Mutating a nanobody against a Sphingobium sigma factor domain protein

The target was the RNA polymerase sigma factor 70 region 4 type 2 domain-containing protein from Sphingobium.

Target sequence: MTHDPHAAARQRYRAALAGLPAIPRIVFLLHSLDCLNYEQIAFRIGEDVGAVERHFATALKHLVREIDGPSQ

Starting nanobody, numbered sequentially rather than by an antibody scheme: EVQLLESGGGLVQPGGSLRLSCAASGFTSEYQLEYWVRQAPGKGPEWVSTISVARGSTYYADSVKGRFTISRDNSKNTLYLQMNSLRAEDTAVYYCAKLLLIGPYNALQYRGQGTLVTVSS

In silico complex, binder last:
Amino acid sequence: MTHDPHAAARQRYRAALAGLPAIPRIVFLLHSLDCLNYEQIAFRIGEDVGAVERHFATALKHLVREIDGPSQ
Amino acid sequence: EVQLLESGGGLVQPGGSLRLSCAASGFTSEYQLEYWVRQAPGKGPEWVSTISVARGSTYYADSVKGRFTISRDNSKNTLYLQMNSLRAEDTAVYYCAKLLLIGPYNALQYRGQGTLVTVSS
Repeated sequence: MTHDPHAAARQRYRAALAGLPAIPRIVFLLHSLDCLNYEQIAFRIGEDVGAVERHFATALKHLVREIDGPSQ
Repeated sequence: EVQLLESGGGLVQPGGSLRLSCAASGFTSEYQLEYWVRQAPGKGPEWVSTISVARGSTYYADSVKGRFTISRDNSKNTLYLQMNSLRAEDTAVYYCAKLLLIGPYNALQYRGQGTLVTVSS
């Protein structure tokens, strides 16, 4: 097959992740890929659990907007 | 290859309820994130809710907190969105999606074709 329906989404994910501010990006990866809970993340970044939750939500909103949005 | 199929959409009056389902077929990998996105006519996509599968944590957009509940039935490999207290502004095509992280900057994303929810008198 000469087209890959996932290629554009993979490129969008990489670009979206790179476009996040550093702290939301780190929180997203620590939680989603490294499977840390919010207390573990809070300890590592020196912020409270509520701030960690807000960073994660920021990352989710950004990723949806960039991955699931119209083509650029 | 993974295929996602949404169901449960329809026409409902304000204040009503619907439950959306998202059945997955294909390989059984553990996705890190499973989520719902909605898109109203002429608008951009809006994040609705996410479940973080590794930790079972749930997250909601402010516009739906307290009204919508995301859940997953592992035995049926099915993602759900229970929508209560529906409002006209909830009218949209609802898509389920899943994100499999292969590495920090590499993910596979799967998205269904959507199910229409219309909230109208």

All structures and effects on binding described here were computed, with none measured in an experiment.

The first mutant combined S52Q in CDR2 with N106D in CDR3, and the modelled interface improved greatly. Ser52 had hydrogen-bonded to the target's His31, whereas the longer Gln52 bonded to that residue's backbone and also lay against it. Asn106 had only grazed the target, but the negatively charged Asp106 formed a salt bridge with target Arg10. Either change could have supplied the gain, and both were kept.

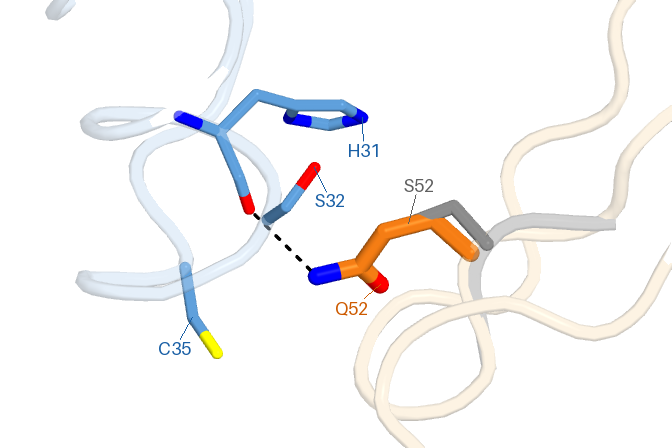
S52Q near His31, Ser32 and Cys35, with the old side chain in gray, the new one in orange and target residues in blue. Throughout, dashed lines are the polar contacts of just the one model drawn; the text counts only contacts that most of the models share.

R55L, in CDR2, was computed to be favorable and was carried forward. Arg55 had hydrogen-bonded to the backbone of the target's Cys35 and rested against Asn37 in the same loop. Leucine traded those contacts for packing on Cys35, suggesting that a nonpolar contact could serve this loop at least as well as a polar one.

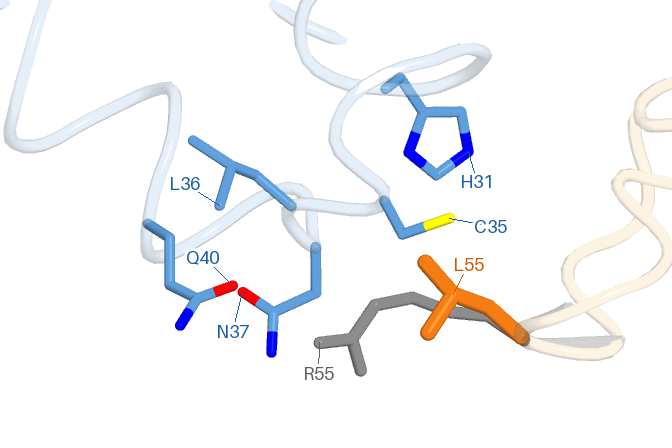
R55L beside target residues Cys35, Leu36 and Asn37.

Pairing S57T in CDR2 with G103A in CDR3 left the score essentially unchanged, and neither was kept. Each added a methyl group without making a firm contact: residue 57 still only brushed the target's His31, and residue 103 stayed at the fringe of target Tyr13 and Leu33.

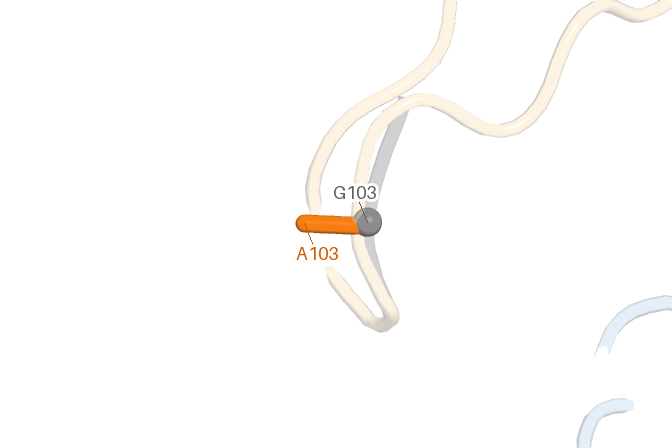
G103A, with no target residue close enough to be drawn.

The double reversion L55R and D106N was inferior by the score to the best design so far. Arg55 recovered its contacts with the target's Cys35 backbone and Asn37, but the leucine packing disappeared, and neutral Asn106 could not keep the salt bridge to target Arg10. The cost could not be assigned to either loss alone.

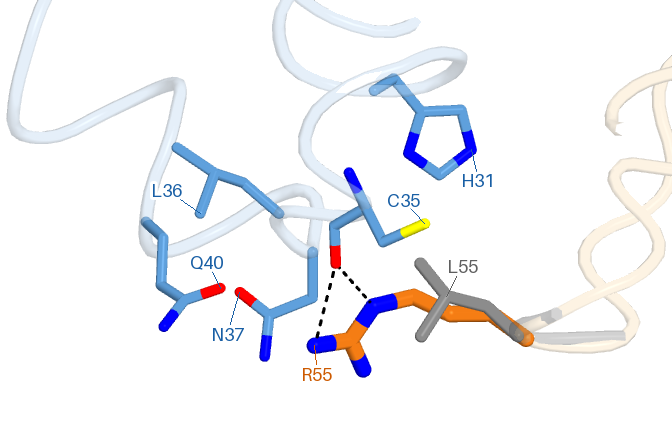
L55R beside target residues Cys35, Leu36 and Asn37.

With Q52Y in CDR2 and A107S in CDR3, the modelled interface deteriorated sharply. Tyr52 touched and hydrogen-bonded to the target's Ser32 as well as His31, while Ser107 stayed against target Tyr13. However, the binder's Gln32 and Leu33 lost hold of target Ser32, and its Leu55 left target Cys35. The bulky ring may have displaced its neighbors, though the new hydroxyl at 107 could also have contributed.

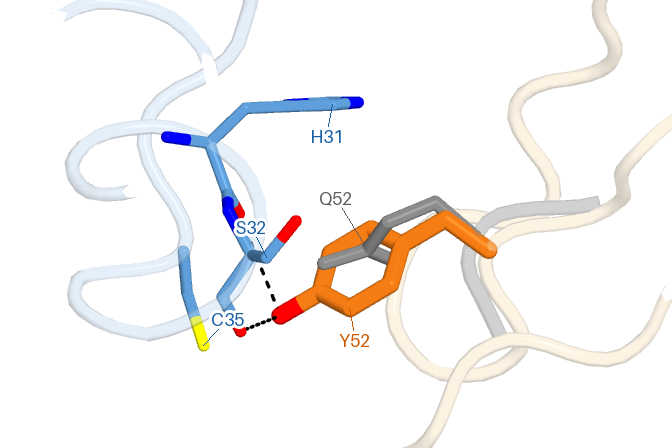
Q52Y with target residues His31, Ser32 and Cys35.

L108A, in CDR3, was computed to be neutral and was not adopted. Leu108 had lain against the target's His6 and Arg10, and alanine made no lasting contact in its place. That packing apparently contributed little.

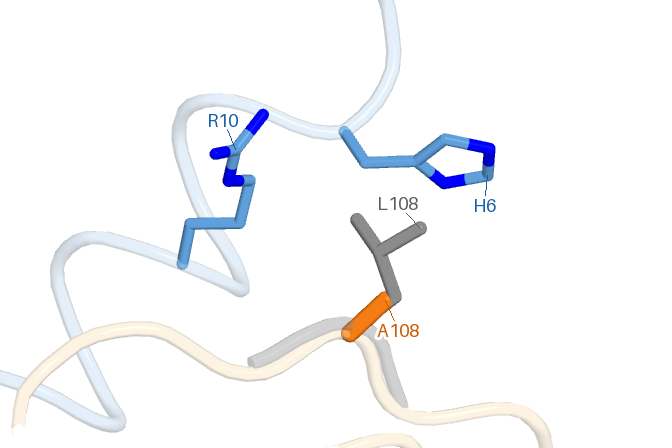
L108A next to target residues His6 and Arg10.

Next door, A107Y was computed to be strongly unfavorable. Ala107 had touched only Tyr13 on the target, while tyrosine also reached Ala9, Arg10 and Ile67. Other CDR3 contacts appeared too, but the binder's Leu108 separated from target Arg10, and its Gln109 from target Ile67. The ring probably needed more room than the site offered, forcing the loop into a poorer fit despite the added contacts.

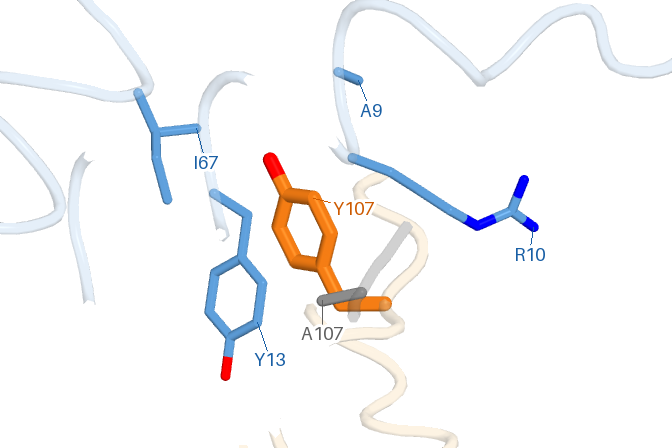
A107Y among target residues Ala9, Arg10, Tyr13 and Ile67.

The mutant carrying Y59D in CDR2 and P104A in CDR3 was superior by the score, and both mutations joined the best design so far. Tyr59 had hydrogen-bonded to the target's His31. Asp59 bonded to target Tyr38 instead and stayed against Tyr38 and Phe56, despite the like charge of nearby target Glu53. The binder's Ser57 took over the bond to His31 and its Leu33 reached Phe56, perhaps because the smaller side chain let them settle closer. Ala104 kept proline's backbone bond to target Tyr13 and its contact with target Leu29, but lost target Leu33. Neither mutation was tested alone.

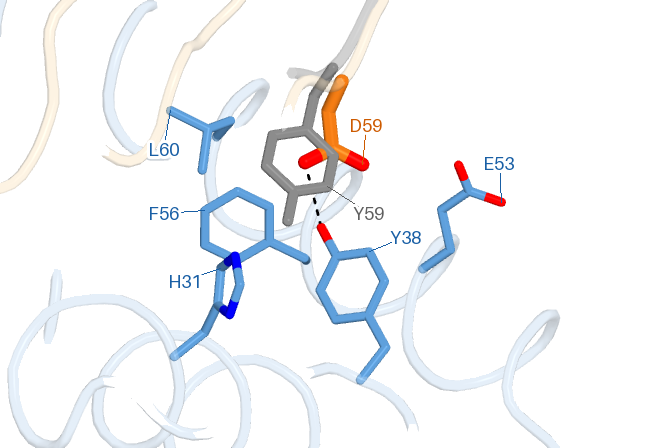
Y59D with target residues His31, Tyr38, Glu53 and Phe56.

Restoring the starting CDR2 residues with Q52S and L55R made the modelled interface deteriorate. Ser52 still touched the target's His31 but lacked glutamine's bond to its backbone, and Arg55 only skimmed target Cys35 and Asn37. The binder's Leu33 also lost target Phe56, consistent with a generally looser fit in this region.

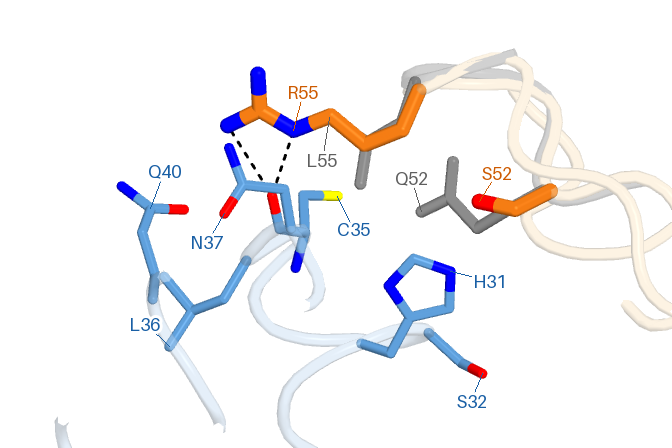
L55R and Q52S near target residues His31, Ser32, Cys35 and Asn37.

Y105L and Q109K, both in CDR3, together scored about level with the best design so far and were set aside. Tyr105 had covered the target's Arg14, Leu17, Ala18 and Arg25, hydrogen-bonding to the last. Leucine hardly reached that surface, and the binder's Ala104 lost its contacts too. Lys109, however, replaced a hydrogen bond to target Asp68 with a salt bridge and bonded to the backbone of target Ile67, so gains and losses may have cancelled.

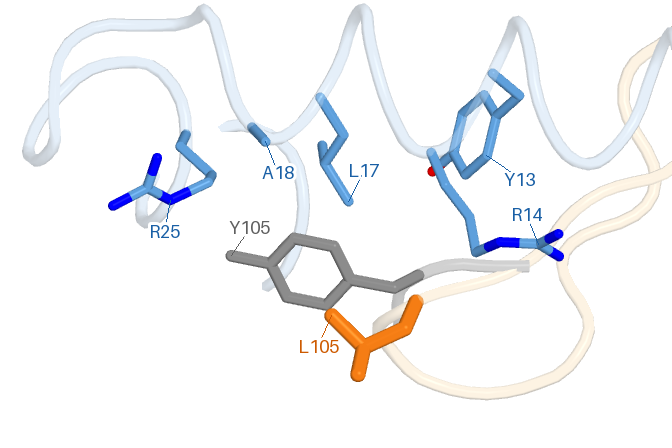
Y105L facing target residues Arg14, Leu17, Ala18 and Arg25.

S57T with D59Y was computed to be unfavorable. Thr57 lost serine's hydrogen bond to the target's His31, while Tyr59 reclaimed His31 and gave up the bond to target Tyr38. Since Ala104 was still present, this suggested that the pairing of Ser57 and Asp59 had value of its own.

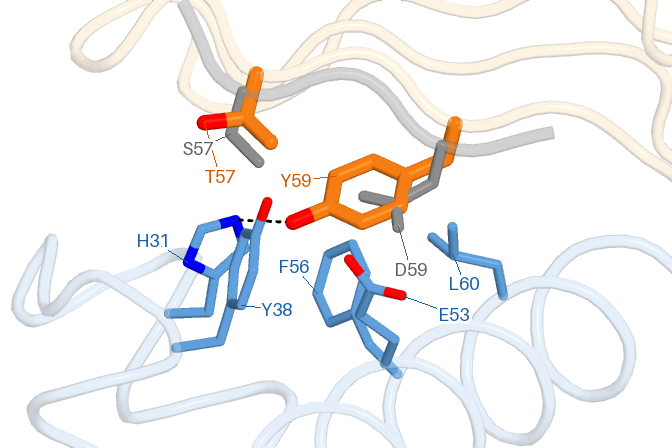
D59Y and S57T with target residues His31, Tyr38, Phe56 and Leu60.

Combining Y35R in CDR1 with L101F in CDR3 gave a mutant that was inferior by the score. Arg35 formed a salt bridge with the target's Asp68 but gave up tyrosine's packing on target Val64, and the binder's Gln109 lost its own bond to Asp68. Phe101 exchanged target Tyr13 for target Phe28. The new charge pair apparently did not make up for disturbing these sites.

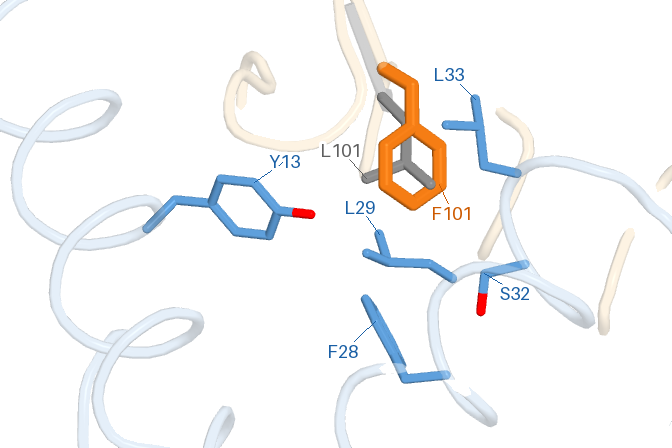
L101F among target residues Tyr13, Phe28, Ser32 and Leu33.

A104W with Y105L made no appreciable difference to the score, so neither was retained. Trp104 lost the backbone bond to the target's Tyr13 but spread over target Leu29, Leu30 and Leu33, while Leu105 again gave up most of tyrosine's contacts. The extra hydrophobic packing, and a new salt bridge from binder Asp106 to target Arg14, may have compensated.

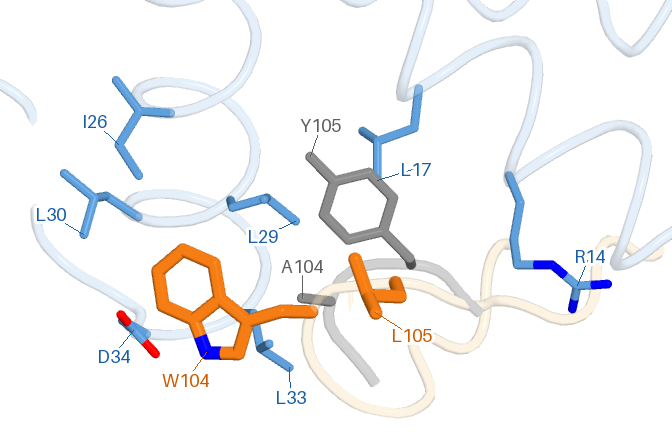
A104W and Y105L near target residues Arg14, Leu17, Leu29, Leu30 and Leu33.

When D59K was paired with L101N, the modelled interface deteriorated. Lysine might have seemed a natural partner for the target's Glu53, but it lay against that residue without forming a salt bridge and lost the bond to target Tyr38. Polar Asn101 kept target Leu33 but let go of target Tyr13 and Ser32, and the binder's Ala104 also came away. Either mutation could have been responsible.

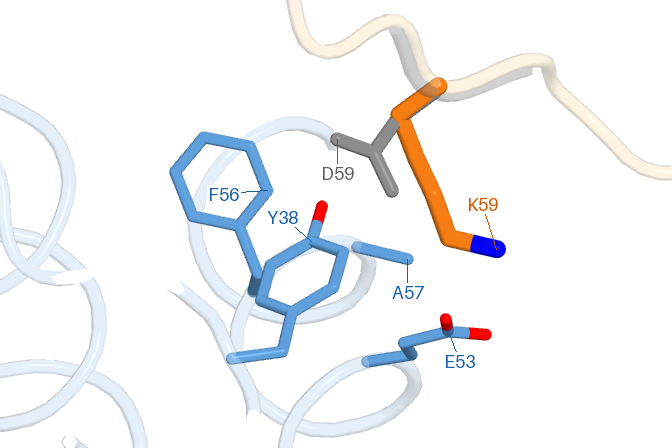
D59K with target residues Tyr38, Glu53 and Phe56.

Q52H was computed to be neutral, and glutamine stayed. Histidine reproduced both the packing on the target's His31 and the bond to its backbone, suggesting that either medium-sized hydrogen-bond donor could fill this role.

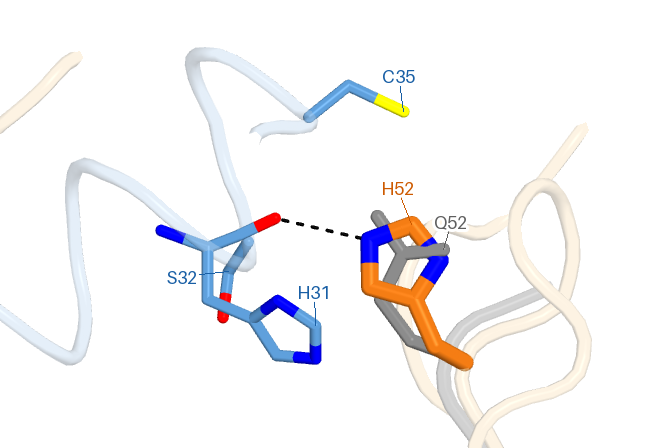
Q52H beside target residues His31, Ser32 and Cys35.

L55R with S57T was comparable by the score to the best design so far and was not kept. Arg55 regained the target's Cys35 backbone and Asn37, while Thr57 replaced a hydrogen bond with packing on target His31 and Tyr38. Leucine's earlier advantage may have depended on its surroundings, or threonine may have offset its loss.

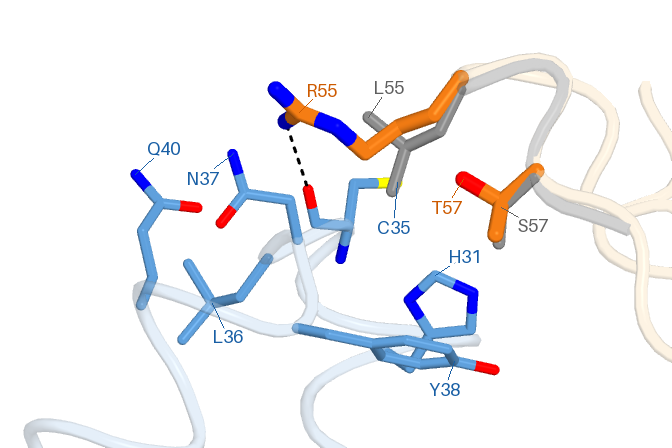
L55R and S57T near target residues His31, Cys35, Asn37 and Tyr38.

I102T, in CDR3, left the modelled interface neither better nor worse and was dropped. Both side chains made only glancing contact with the target's Arg10. The binder's Leu101 lost its packing on target Tyr13 and Ser32, and the contacts did not explain why that carried no cost.

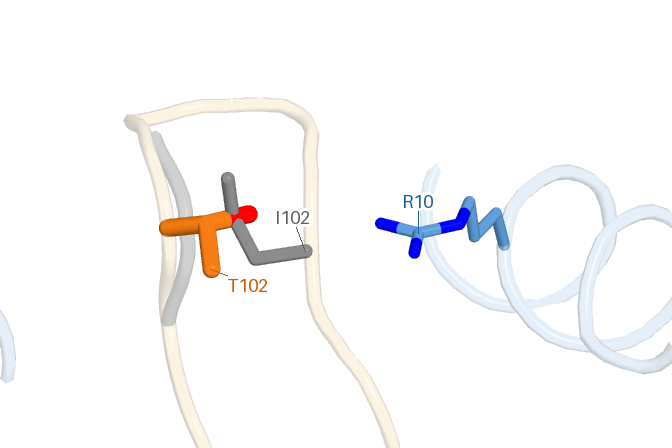
I102T next to target residue Arg10.

T50F, in CDR2, was far inferior by the score. Thr50 had sat against the target's Leu60, and phenylalanine kept that contact while extending to target Phe56. The binder's Asp59, however, lost its packing on target Tyr38 and Phe56, suggesting that the large ring crowded it away from the surface.

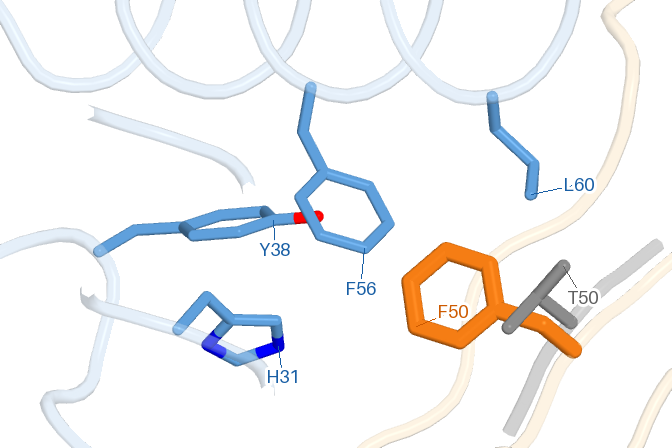
T50F among target residues His31, Tyr38, Phe56 and Leu60.

S57T with D106N was computed to have little effect, leaving the best design so far in place. Thr57 again rested against the target's His31 and Tyr38, and Asn106 lost the salt bridge to target Arg10, while the binder's Glu1 and Tyr110 picked up target His6. The salt bridge therefore seemed dispensable in this setting.

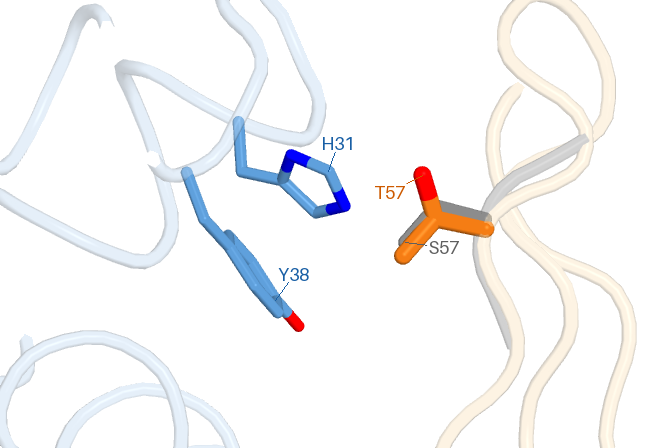
S57T beside target residues His31 and Tyr38.

The best design overall carried S52Q, R55L, Y59D, P104A and N106D. It was far superior by the score to the starting nanobody, and its interface was predicted with confidence.

Final nanobody: EVQLLESGGGLVQPGGSLRLSCAASGFTSEYQLEYWVRQAPGKGPEWVSTIQVALGSTDYADSVKGRFTISRDNSKNTLYLQMNSLRAEDTAVYYCAKLLLIGAYDALQYRGQGTLVTVSS

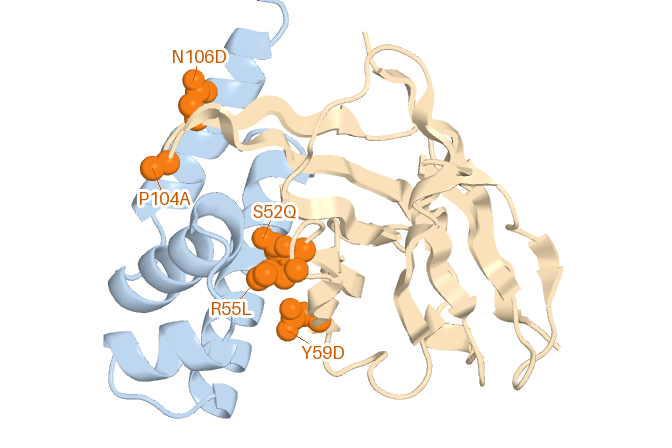
The whole final complex, with the target in pale blue, the binder in pale orange and the side chains that differ from the start as orange spheres.

Against this target, the predictions favored a CDR2 with a medium-sized hydrogen-bond donor at 52, glutamine or histidine, reaching the backbone of target His31. They also favored leucine at 55 against target Cys35, though not in every setting, and aspartate at 59 bonded to target Tyr38. In CDR3, the preferred design kept Leu101 on target Tyr13, Ser32 and Leu33, Ala104 on target Leu29, and Tyr105 across target Arg14, Leu17, Ala18 and Arg25. Acidic Asp106 faced target Arg10, although both it and Tyr105 could be replaced without apparent cost in some combinations. The binder's Tyr35, Trp47 and Gln109 helped cover the target helix running through Leu60, Val64 and Asp68, while the mutations at 102, 103 and 108 mattered little.

The clearest thing to avoid was a large aromatic ring at binder position 50 or 107, and possibly 52, where added contacts came at the expense of neighboring ones. The predictions favored keeping 50 and 107 small, as threonine against target Leu60 and alanine against target Tyr13.